# Side-chain edits in a minibinder against fimbrial protein BcfD

The target was fimbrial protein BcfD from Enterobacteriaceae.

Target sequence: MATAYIDGQISVPQTCSVNAGQIVTVDFGSFMSGEFKNKGQMPTGYTPKTISVPIKCNGIEANANLTVRFLAEASADEPAAIKTSNDDVGVQITDNSGKVIEPNSGLLPFQLDDNLQATVTFHAAPISTTGNAPAEGTFSATAYIRVDFA

Starting binder: SSSVIPPILFRGRYRNPYYYDRNGRRRRRGDDGDDEEEEEEEEEDDEDDWPNWEEMQREARRKAAEMAAAEA

A model of the two together, with the target as the first chain:
Amino acid sequence: MATAYIDGQISVPQTCSVNAGQIVTVDFGSFMSGEFKNKGQMPTGYTPKTISVPIKCNGIEANANLTVRFLAEASADEPAAIKTSNDDVGVQITDNSGKVIEPNSGLLPFQLDDNLQATVTFHAAPISTTGNAPAEGTFSATAYIRVDFA
Amino acid sequence: SSSVIPPILFRGRYRNPYYYDRNGRRRRRGDDGDDEEEEEEEEEDDEDDWPNWEEMQREARRKAAEMAAAEA
């Protein structure tokens, strides 16, 4: 009896799906001009949004240690932040300990369970990239979540 | 070793505490509580206040598919 083999040796491609392939949306809400005071800081009193995404993998060992990256254009004025449509505002991603996860290069480690699943949690907040008051209006940004295999 | 690479879309709104009315006078937001009433109603109208949000989602899905194809 073979639990992993049927009719000999079969190789399963290594794949992961994040959030079942669906878009993640994050709404930071509204801010007033006096709330952005210093480069690299969130608006006064802002609490980062907590985002959890399910991950399901195939073709890899149970309990494997993997990482995710956030692919995005980095802010020129604050490279640790994701660029938004407002040059004075960026999006900062942090892990559960508050460590900044830089776009493109920052790694967020996680571990699959016995069922090749995980829930990855991270935090996002708007930050000032310049220390200047942002222009009034909406801002938006896009990033992409990629799982890296070892 | 390819994976589906879903987009994350972020949005927010920055408000100036002052604005100019149609007569050119400077007014302060929240002086008479109007912003609070609008805030209590905002959960029903927020989708319409974000220009190009649906287009942004469509473009992000398209780009995600291109990235996945390039890695295959």
């Amino acid at each position: 009896m073979a639990t992993a083999y049927i009719d000999g040796q079969i190789s399963v491609p290594q794949t992961c799906s994040v959030n079942a392939g669906q878009i993640v949306t994050v709404d930071f809400g509204s801010f007033m001009s006096g709330e952005f005071k210093n480069k690299g800081q969130m608006p006064t009193g802002y609490t980062p949004k907590t985002i959890s995404v399910p991950i399901k993998c195939n073709g890899i060992e149970a309990n494997a240690n993997l990482t995710v990256r956030f692919l995005a254009e980095a802010s020129a004025d604050e490279p640790a932040a994701i660029k938004t449509s407002n040059d004075d505002v960026g999006v900062q991603i942090t892990d559960n300990s508050g460590k900044v996860i830089e776009p493109n290069s920052g790694l967020l480690p996680f571990q699959l369970d016995d069922n090749l699943q995980a829930t990855v949690t991270f935090h996002a907040a708007p930050i000032s990239t310049t220390g200047n008051a942002p222009a009034e209006g909406t801002f938006s940004a896009t990033a992409y979540i990629r799982v890296d295999f070892a | 070793s390819s994976s589906v690479i879903p987009p994350i879309l972020f949005r927010g709104r920055y408000r100036n505490p002052y604005y100019y009315d149609r007569n050119g006078r400077r007014r302060r937001r929240g002086d008479d509580g109007d912003d609070e009433e609008e805030e209590e109603e905002e959960e029903e109208d927020d989708e319409d206040d974000w220009p190009n949000w649906e287009e942004m989602q469509r473009e992000a899905r398209r780009k995600a598919a291109e990235m996945a194809a390039a890695e295959a």

All structures were computed, and every effect on binding is a prediction drawn from them rather than a measurement.

## The binder's strand and adjoining loop

The first variant, with proline in place of binder Asn16, was about as likely to bind as the starting design, by the model. Both side chains rested against target Glu136, and the edit was not retained.

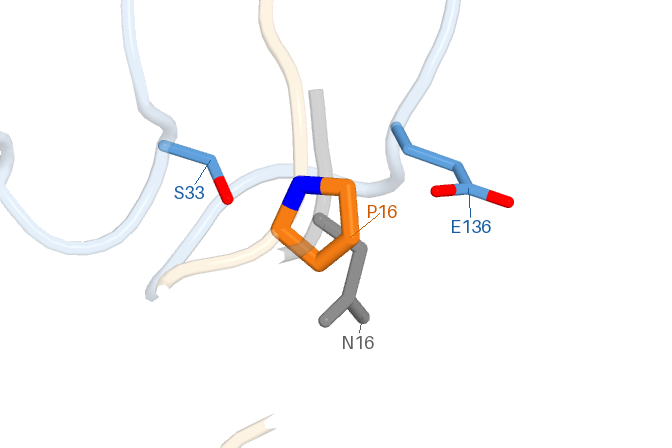
Proline in place of Asn16 near target Ser33 and Glu136, with the old side chain gray, the new one orange and target residues blue. Each close-up shows one of several predicted models, with close polar atoms joined by dashes; only those that persist from model to model count as bonds in the text.

Phenylalanine in place of binder Pro6 made binding more likely in the model. Proline had touched target Val18 and Gly21; the aromatic ring also reached Gln22 and Ile23, while the backbone hydrogen bond to Ile145 persisted. Broader surface coverage may explain the gain. This variant became the parent sequence, the basis for further edits and comparisons.

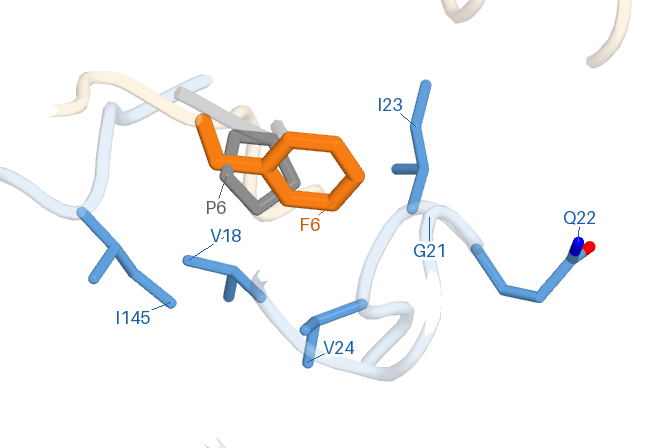
Phenylalanine in place of Pro6, with target Val18, Gly21, Gln22, Ile23 and Ile145.

With aspartate in place of Ser3 and glutamine in place of Pro7, the binder was predicted to be far less likely to bind. Ser3 had lain against target Arg146, and Pro7 against target Ile23 and Tyr144. The variant could not be placed reliably, so its contacts offered no explanation, and neither edit could be singled out.

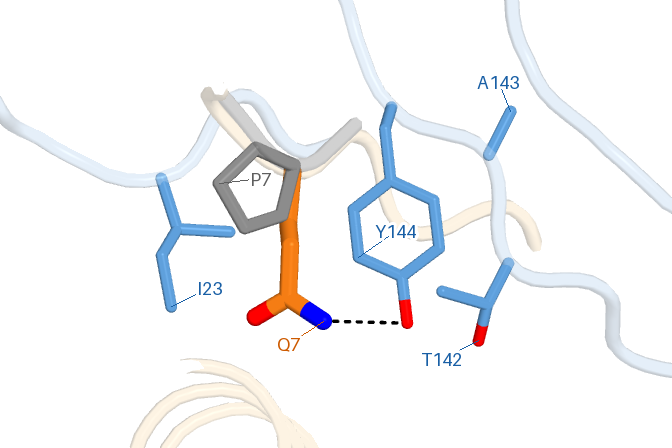
Glutamine in place of Pro7, with target Ile23 and Tyr144.

Isoleucine in place of Pro7, on its own, lowered the modelled likelihood of binding. It preserved the contacts with target Ile23 and Tyr144 and the backbone bond to Val24. However, neighboring binder Ile8 exchanged target Val26 and Ala143 for Phe70, and binder Arg61 lost a hydrogen bond to target Gly21. Proline's rigid ring may have helped position the strand.

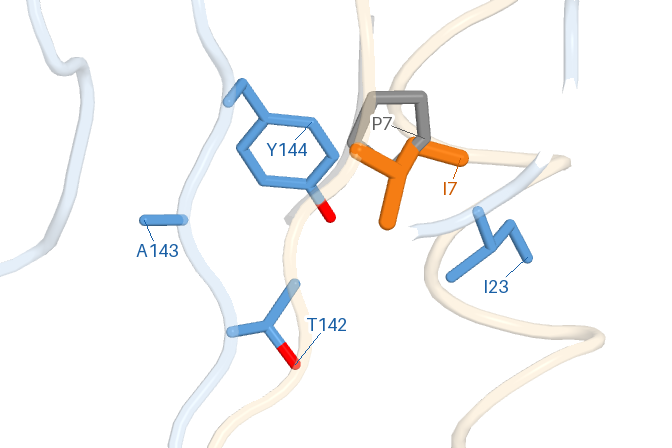
Isoleucine in place of Pro7, with target Ile23 and Tyr144.

Aspartate in place of Asn16 left the predicted chance of binding essentially unchanged. It brought a negative charge near target Glu136, where asparagine had been neutral, but this loop position apparently tolerated the repulsion. The parent sequence stood.

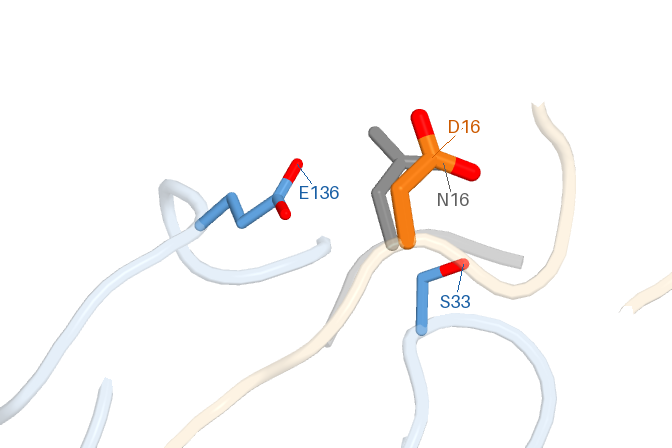
Aspartate in place of Asn16, with target Ser33 and Glu136.

## The strand and its supporting helix

A variant combining aspartate in place of Ser1, leucine in place of Gly12, methionine in place of Arg15 and leucine in place of Ala64 was far less likely to bind, by the model. Position 1 still only grazed target Ala150. Leu12 added contacts with target Phe28, Phe31, Val89 and Phe139, whereas Met15 lost arginine's contact with target Met32 but gained a backbone bond to Ser33. In the helix, Leu64 no longer rested on target Tyr144. Crowding at position 12 or 64 was plausible, but neither was isolated.

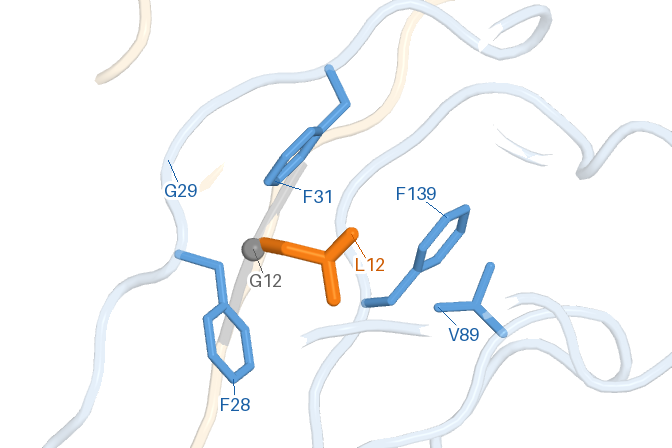
Leucine in place of Gly12, with target Phe28, Phe31, Val89 and Phe139.

The model rated tryptophan in place of Val4 about as likely to bind as the parent sequence. The larger residue gained packing and a hydrogen bond at target Gln14 but gave up Phe149, and binder Phe6 shifted from target Gly21, Gln22 and Ile23 toward Ser17. These changes may have cancelled out, and valine stayed.

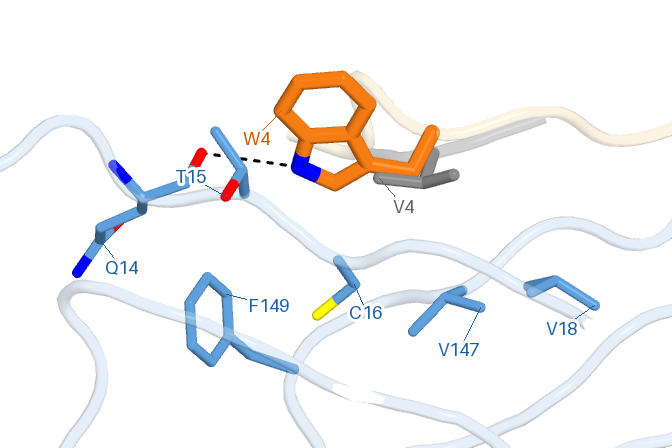
Tryptophan in place of Val4, with target Gln14, Thr15, Cys16 and Phe149.

Alanine in place of Ser3, together with leucine in place of Ile8, yielded a binder more likely to bind in the model. Position 3 still touched target Arg146. Leu8 kept target Val24, Phe122, Ala143 and Ile145, released Val26 and Tyr144, and reached Phe70. Leucine branches farther from the backbone and may have fitted this hydrophobic pocket better, although the edits were not separated. Both entered the parent sequence.

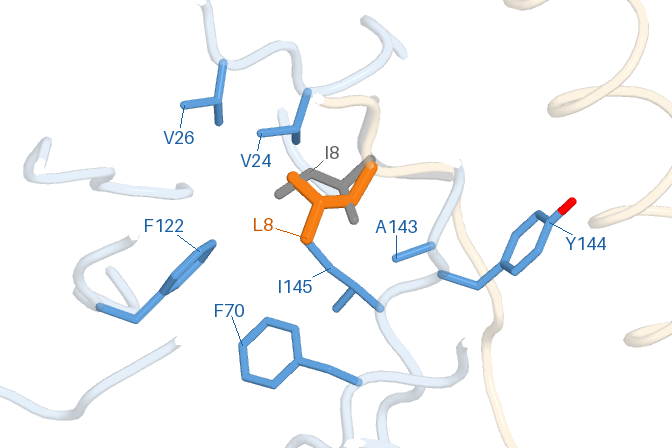
Leucine in place of Ile8, with target Val24, Val26, Phe70, Phe122 and Ile145.

Binding became less likely, by the model, with valine in place of Leu8, serine in place of Leu9, lysine in place of Arg11 and aspartate in place of Asn16. The shorter Val8 lost target Phe70, Phe122 and Ala143 as packing partners, and Ser9 lost Ile23 and Thr142. Lys11 lacked arginine's salt bridge to target Asp27, while Asp16 again put like charges together at Glu136. Backbone pairing along the strand survived, suggesting that it could not compensate for the combined side-chain losses.

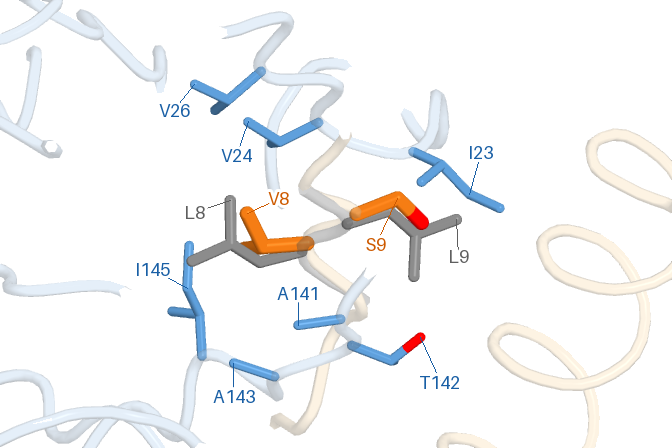
Valine in place of Leu8 and serine in place of Leu9, with target Ile23, Val24, Thr142 and Ile145.

Valine in place of Tyr14 and isoleucine in place of Glu42 made no appreciable difference to the predicted likelihood of binding. Val14 traded target Phe31 and Met32 for Phe139, retaining Ser33 and the stretch from Pro134 to Glu136. Binder position 42 had no stable target contact in either form. The tyrosine ring thus seemed dispensable, but the parent sequence was kept.

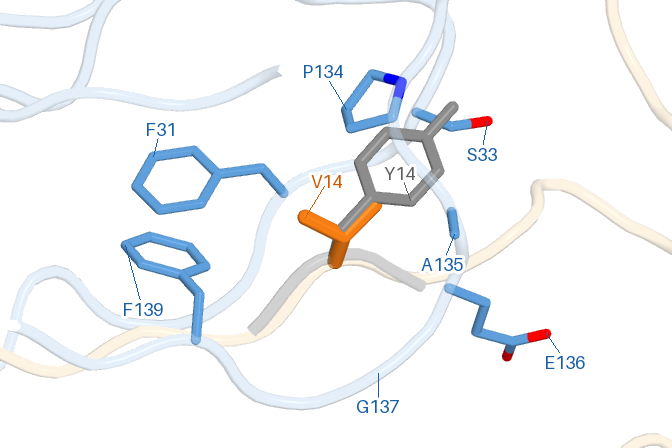
Valine in place of Tyr14, with target Phe31, Ser33, Pro134 and Phe139.

Alanine in place of Ile5 plus leucine in place of Ala60 left the binder far less likely to bind, according to the model. Ala5 still touched target Tyr144 but lost Arg146, and binder Val4 lost its packing against target Thr15, Cys16 and Phe149. Leu60 pressed on target Ile23, Thr142 and Tyr144, where alanine had made little contact. Either the trimmed strand residue or the bulkier helix residue could have unsettled the strand.

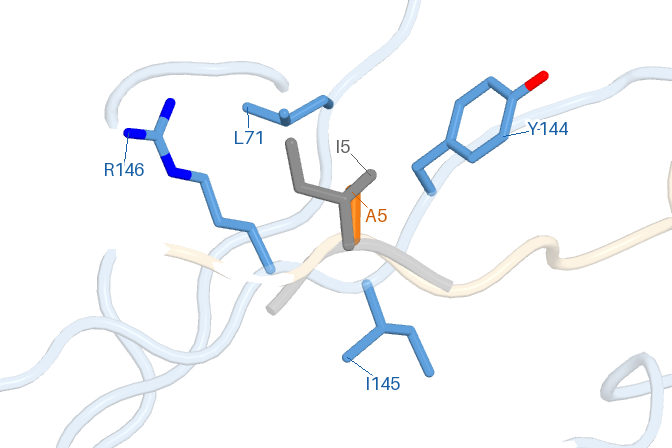
Alanine in place of Ile5, with target Leu71, Tyr144 and Arg146.

## The strand's ends and nearby loops

Asparagine in place of Ser2, alanine in place of Gly12, valine in place of Tyr14 and phenylalanine in place of Trp50 together raised the modelled likelihood of binding. Where serine had only brushed the target, Asn2 hydrogen-bonded to target Gln14, paired with the Phe149 backbone and touched Ala150. Ala12 added a methyl group against target Phe28 and Phe139, filling space left by glycine with much less bulk than leucine. Val14 repeated its earlier contacts, and Phe50 met target Thr138 as tryptophan had. The new contacts at positions 2 and 12 were plausible contributors, though neither was tested alone. All four edits joined the parent sequence.

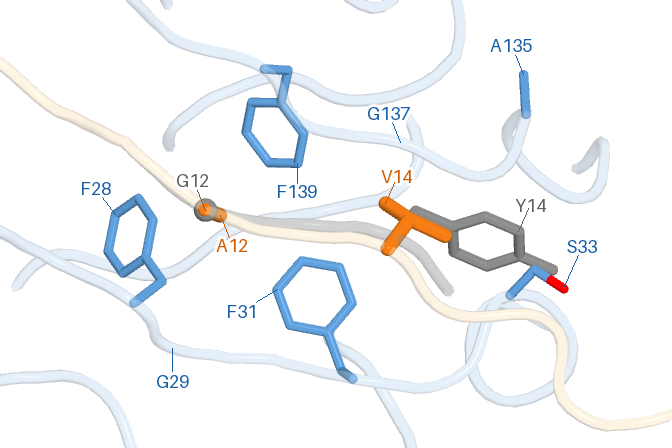
Valine in place of Tyr14 and alanine in place of Gly12, with target Phe28, Ser33 and Phe139.

A variant with tyrosine in place of Arg13 and glutamate in place of Asp46 was neither more nor less likely to bind, by the model. Tyr13 retained the backbone bonds to target Gly29 and Phe31 and the packing on Ser30 and Thr138, adding Gly137. Position 46 formed no lasting contact, and neither edit was kept.

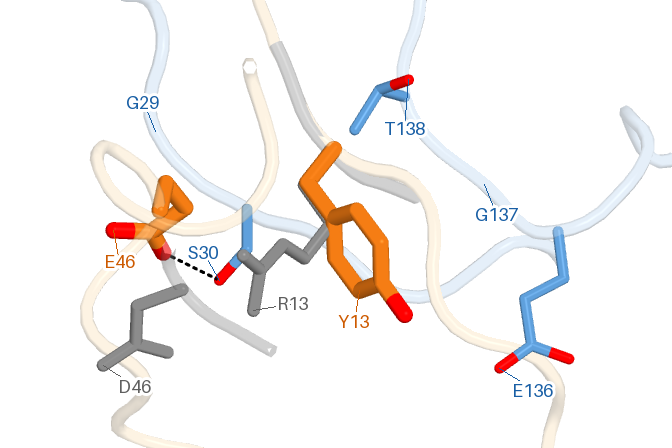
The variant with tyrosine in place of Arg13 and glutamate in place of Asp46, with target Ser30, Gly137 and Thr138.

Tyrosine in place of Arg13 alone also left predicted binding about as likely as before. Its contacts matched those in the paired variant, suggesting that this position depended more on backbone pairing than on charge. Arginine remained.

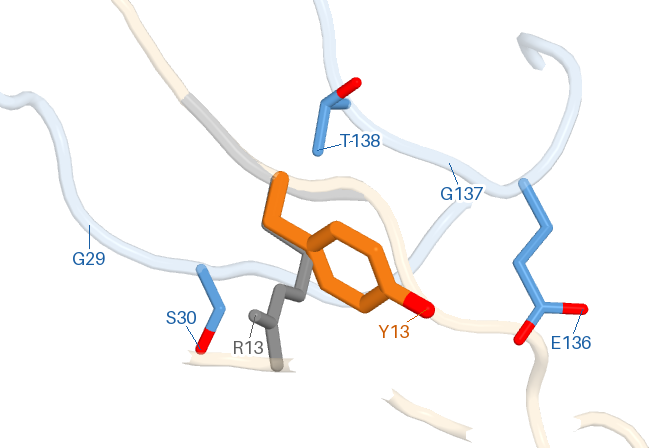
Tyrosine in place of Arg13, with target Gly29, Ser30, Gly137 and Thr138.

With glutamate in place of Leu9 and isoleucine in place of Val14, the model judged binding less likely. Leu9 had by then kept only backbone bonds to the target; Glu9 added packing on target Ile23 and Thr142 and a hydrogen bond to the latter. Ile14 extended valine's reach to target Phe31 and Phe36. These gains did not explain the decline, although partly burying a charge beside Ile23 may have been costly.

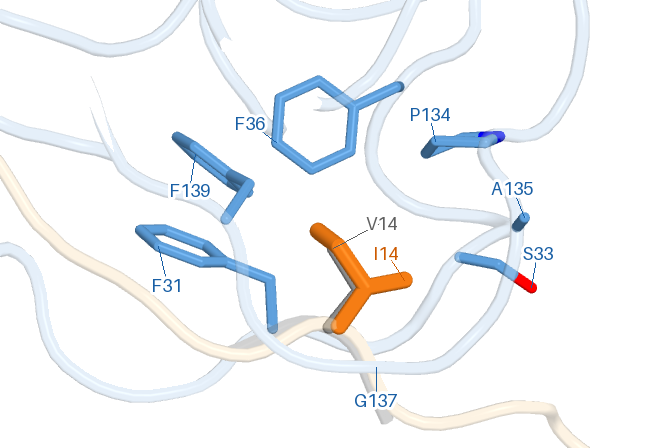
Isoleucine in place of Val14, with target Phe31, Ser33, Phe36 and Phe139.

Glutamate in place of Asp46 alone had no clear effect on the modelled likelihood of binding. Neither acidic side chain engaged the target steadily from this binder loop, and the edit was dropped.

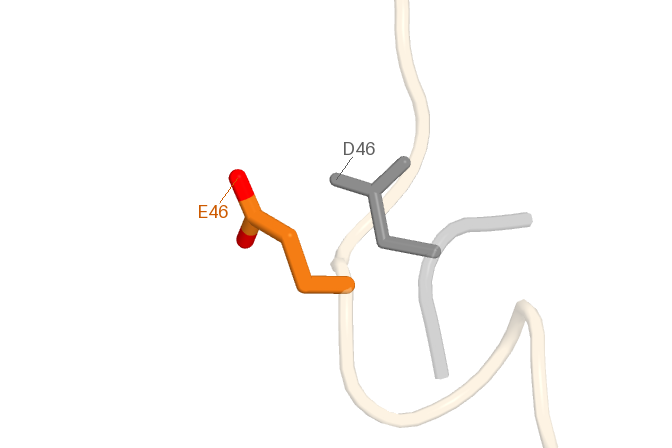
Glutamate in place of Asp46, with no target residue close enough to be drawn.

## The interface as a whole

The best design carried Asn2, Ala3, Phe6, Leu8, Ala12, Val14 and Phe50. By the model, it was far more likely to bind than the starting design, and its interface was predicted with confidence.

Final binder: SNAVIFPLLFRARVRNPYYYDRNGRRRRRGDDGDDEEEEEEEEEDDEDDFPNWEEMQREARRKAAEMAAAEA

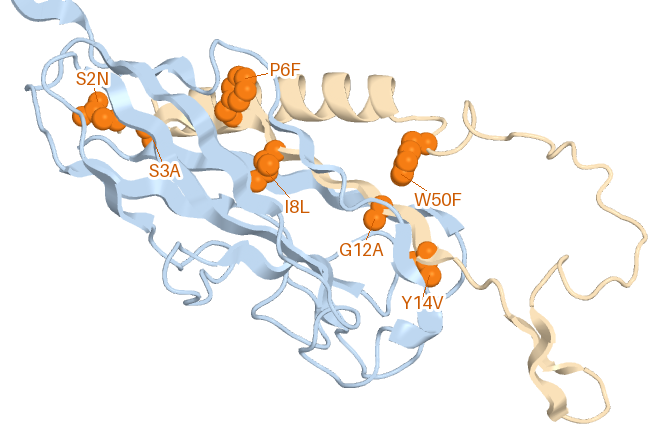
The final complex, with the target pale blue, the binder pale orange and side chains that differ from the start as orange spheres.

The predictions favored an extended binder strand hydrogen-bonded between two target segments, roughly Val24 to Ser33 and Gly137 to Phe149. Its even positions supplied much of the hydrophobic packing: an aromatic ring at 6 beside target Val18 and Ile23, leucine at 8 reaching Phe70 and Phe122, and the unedited Phe10 against Val26, Phe28, Val91 and Ile93. Alanine at 12 and valine at 14 accommodated target Phe139. Proline was preferred at 7, and the best design also held Ile5 against target Tyr144 and Arg146. Polar support came from binder Asn2 at target Gln14 and Arg11 at target Asp27. Binder positions 13, 16 and 46 tolerated the edits tried.

The predictions argued against replacing Pro7 and, less certainly because the edits came in groups, against shrinking positions 5 and 8, placing serine or glutamate at 9, or putting leucine at 12 or at helix positions 60 and 64. Overall, they favored side chains sized to their sites over added contact for its own sake.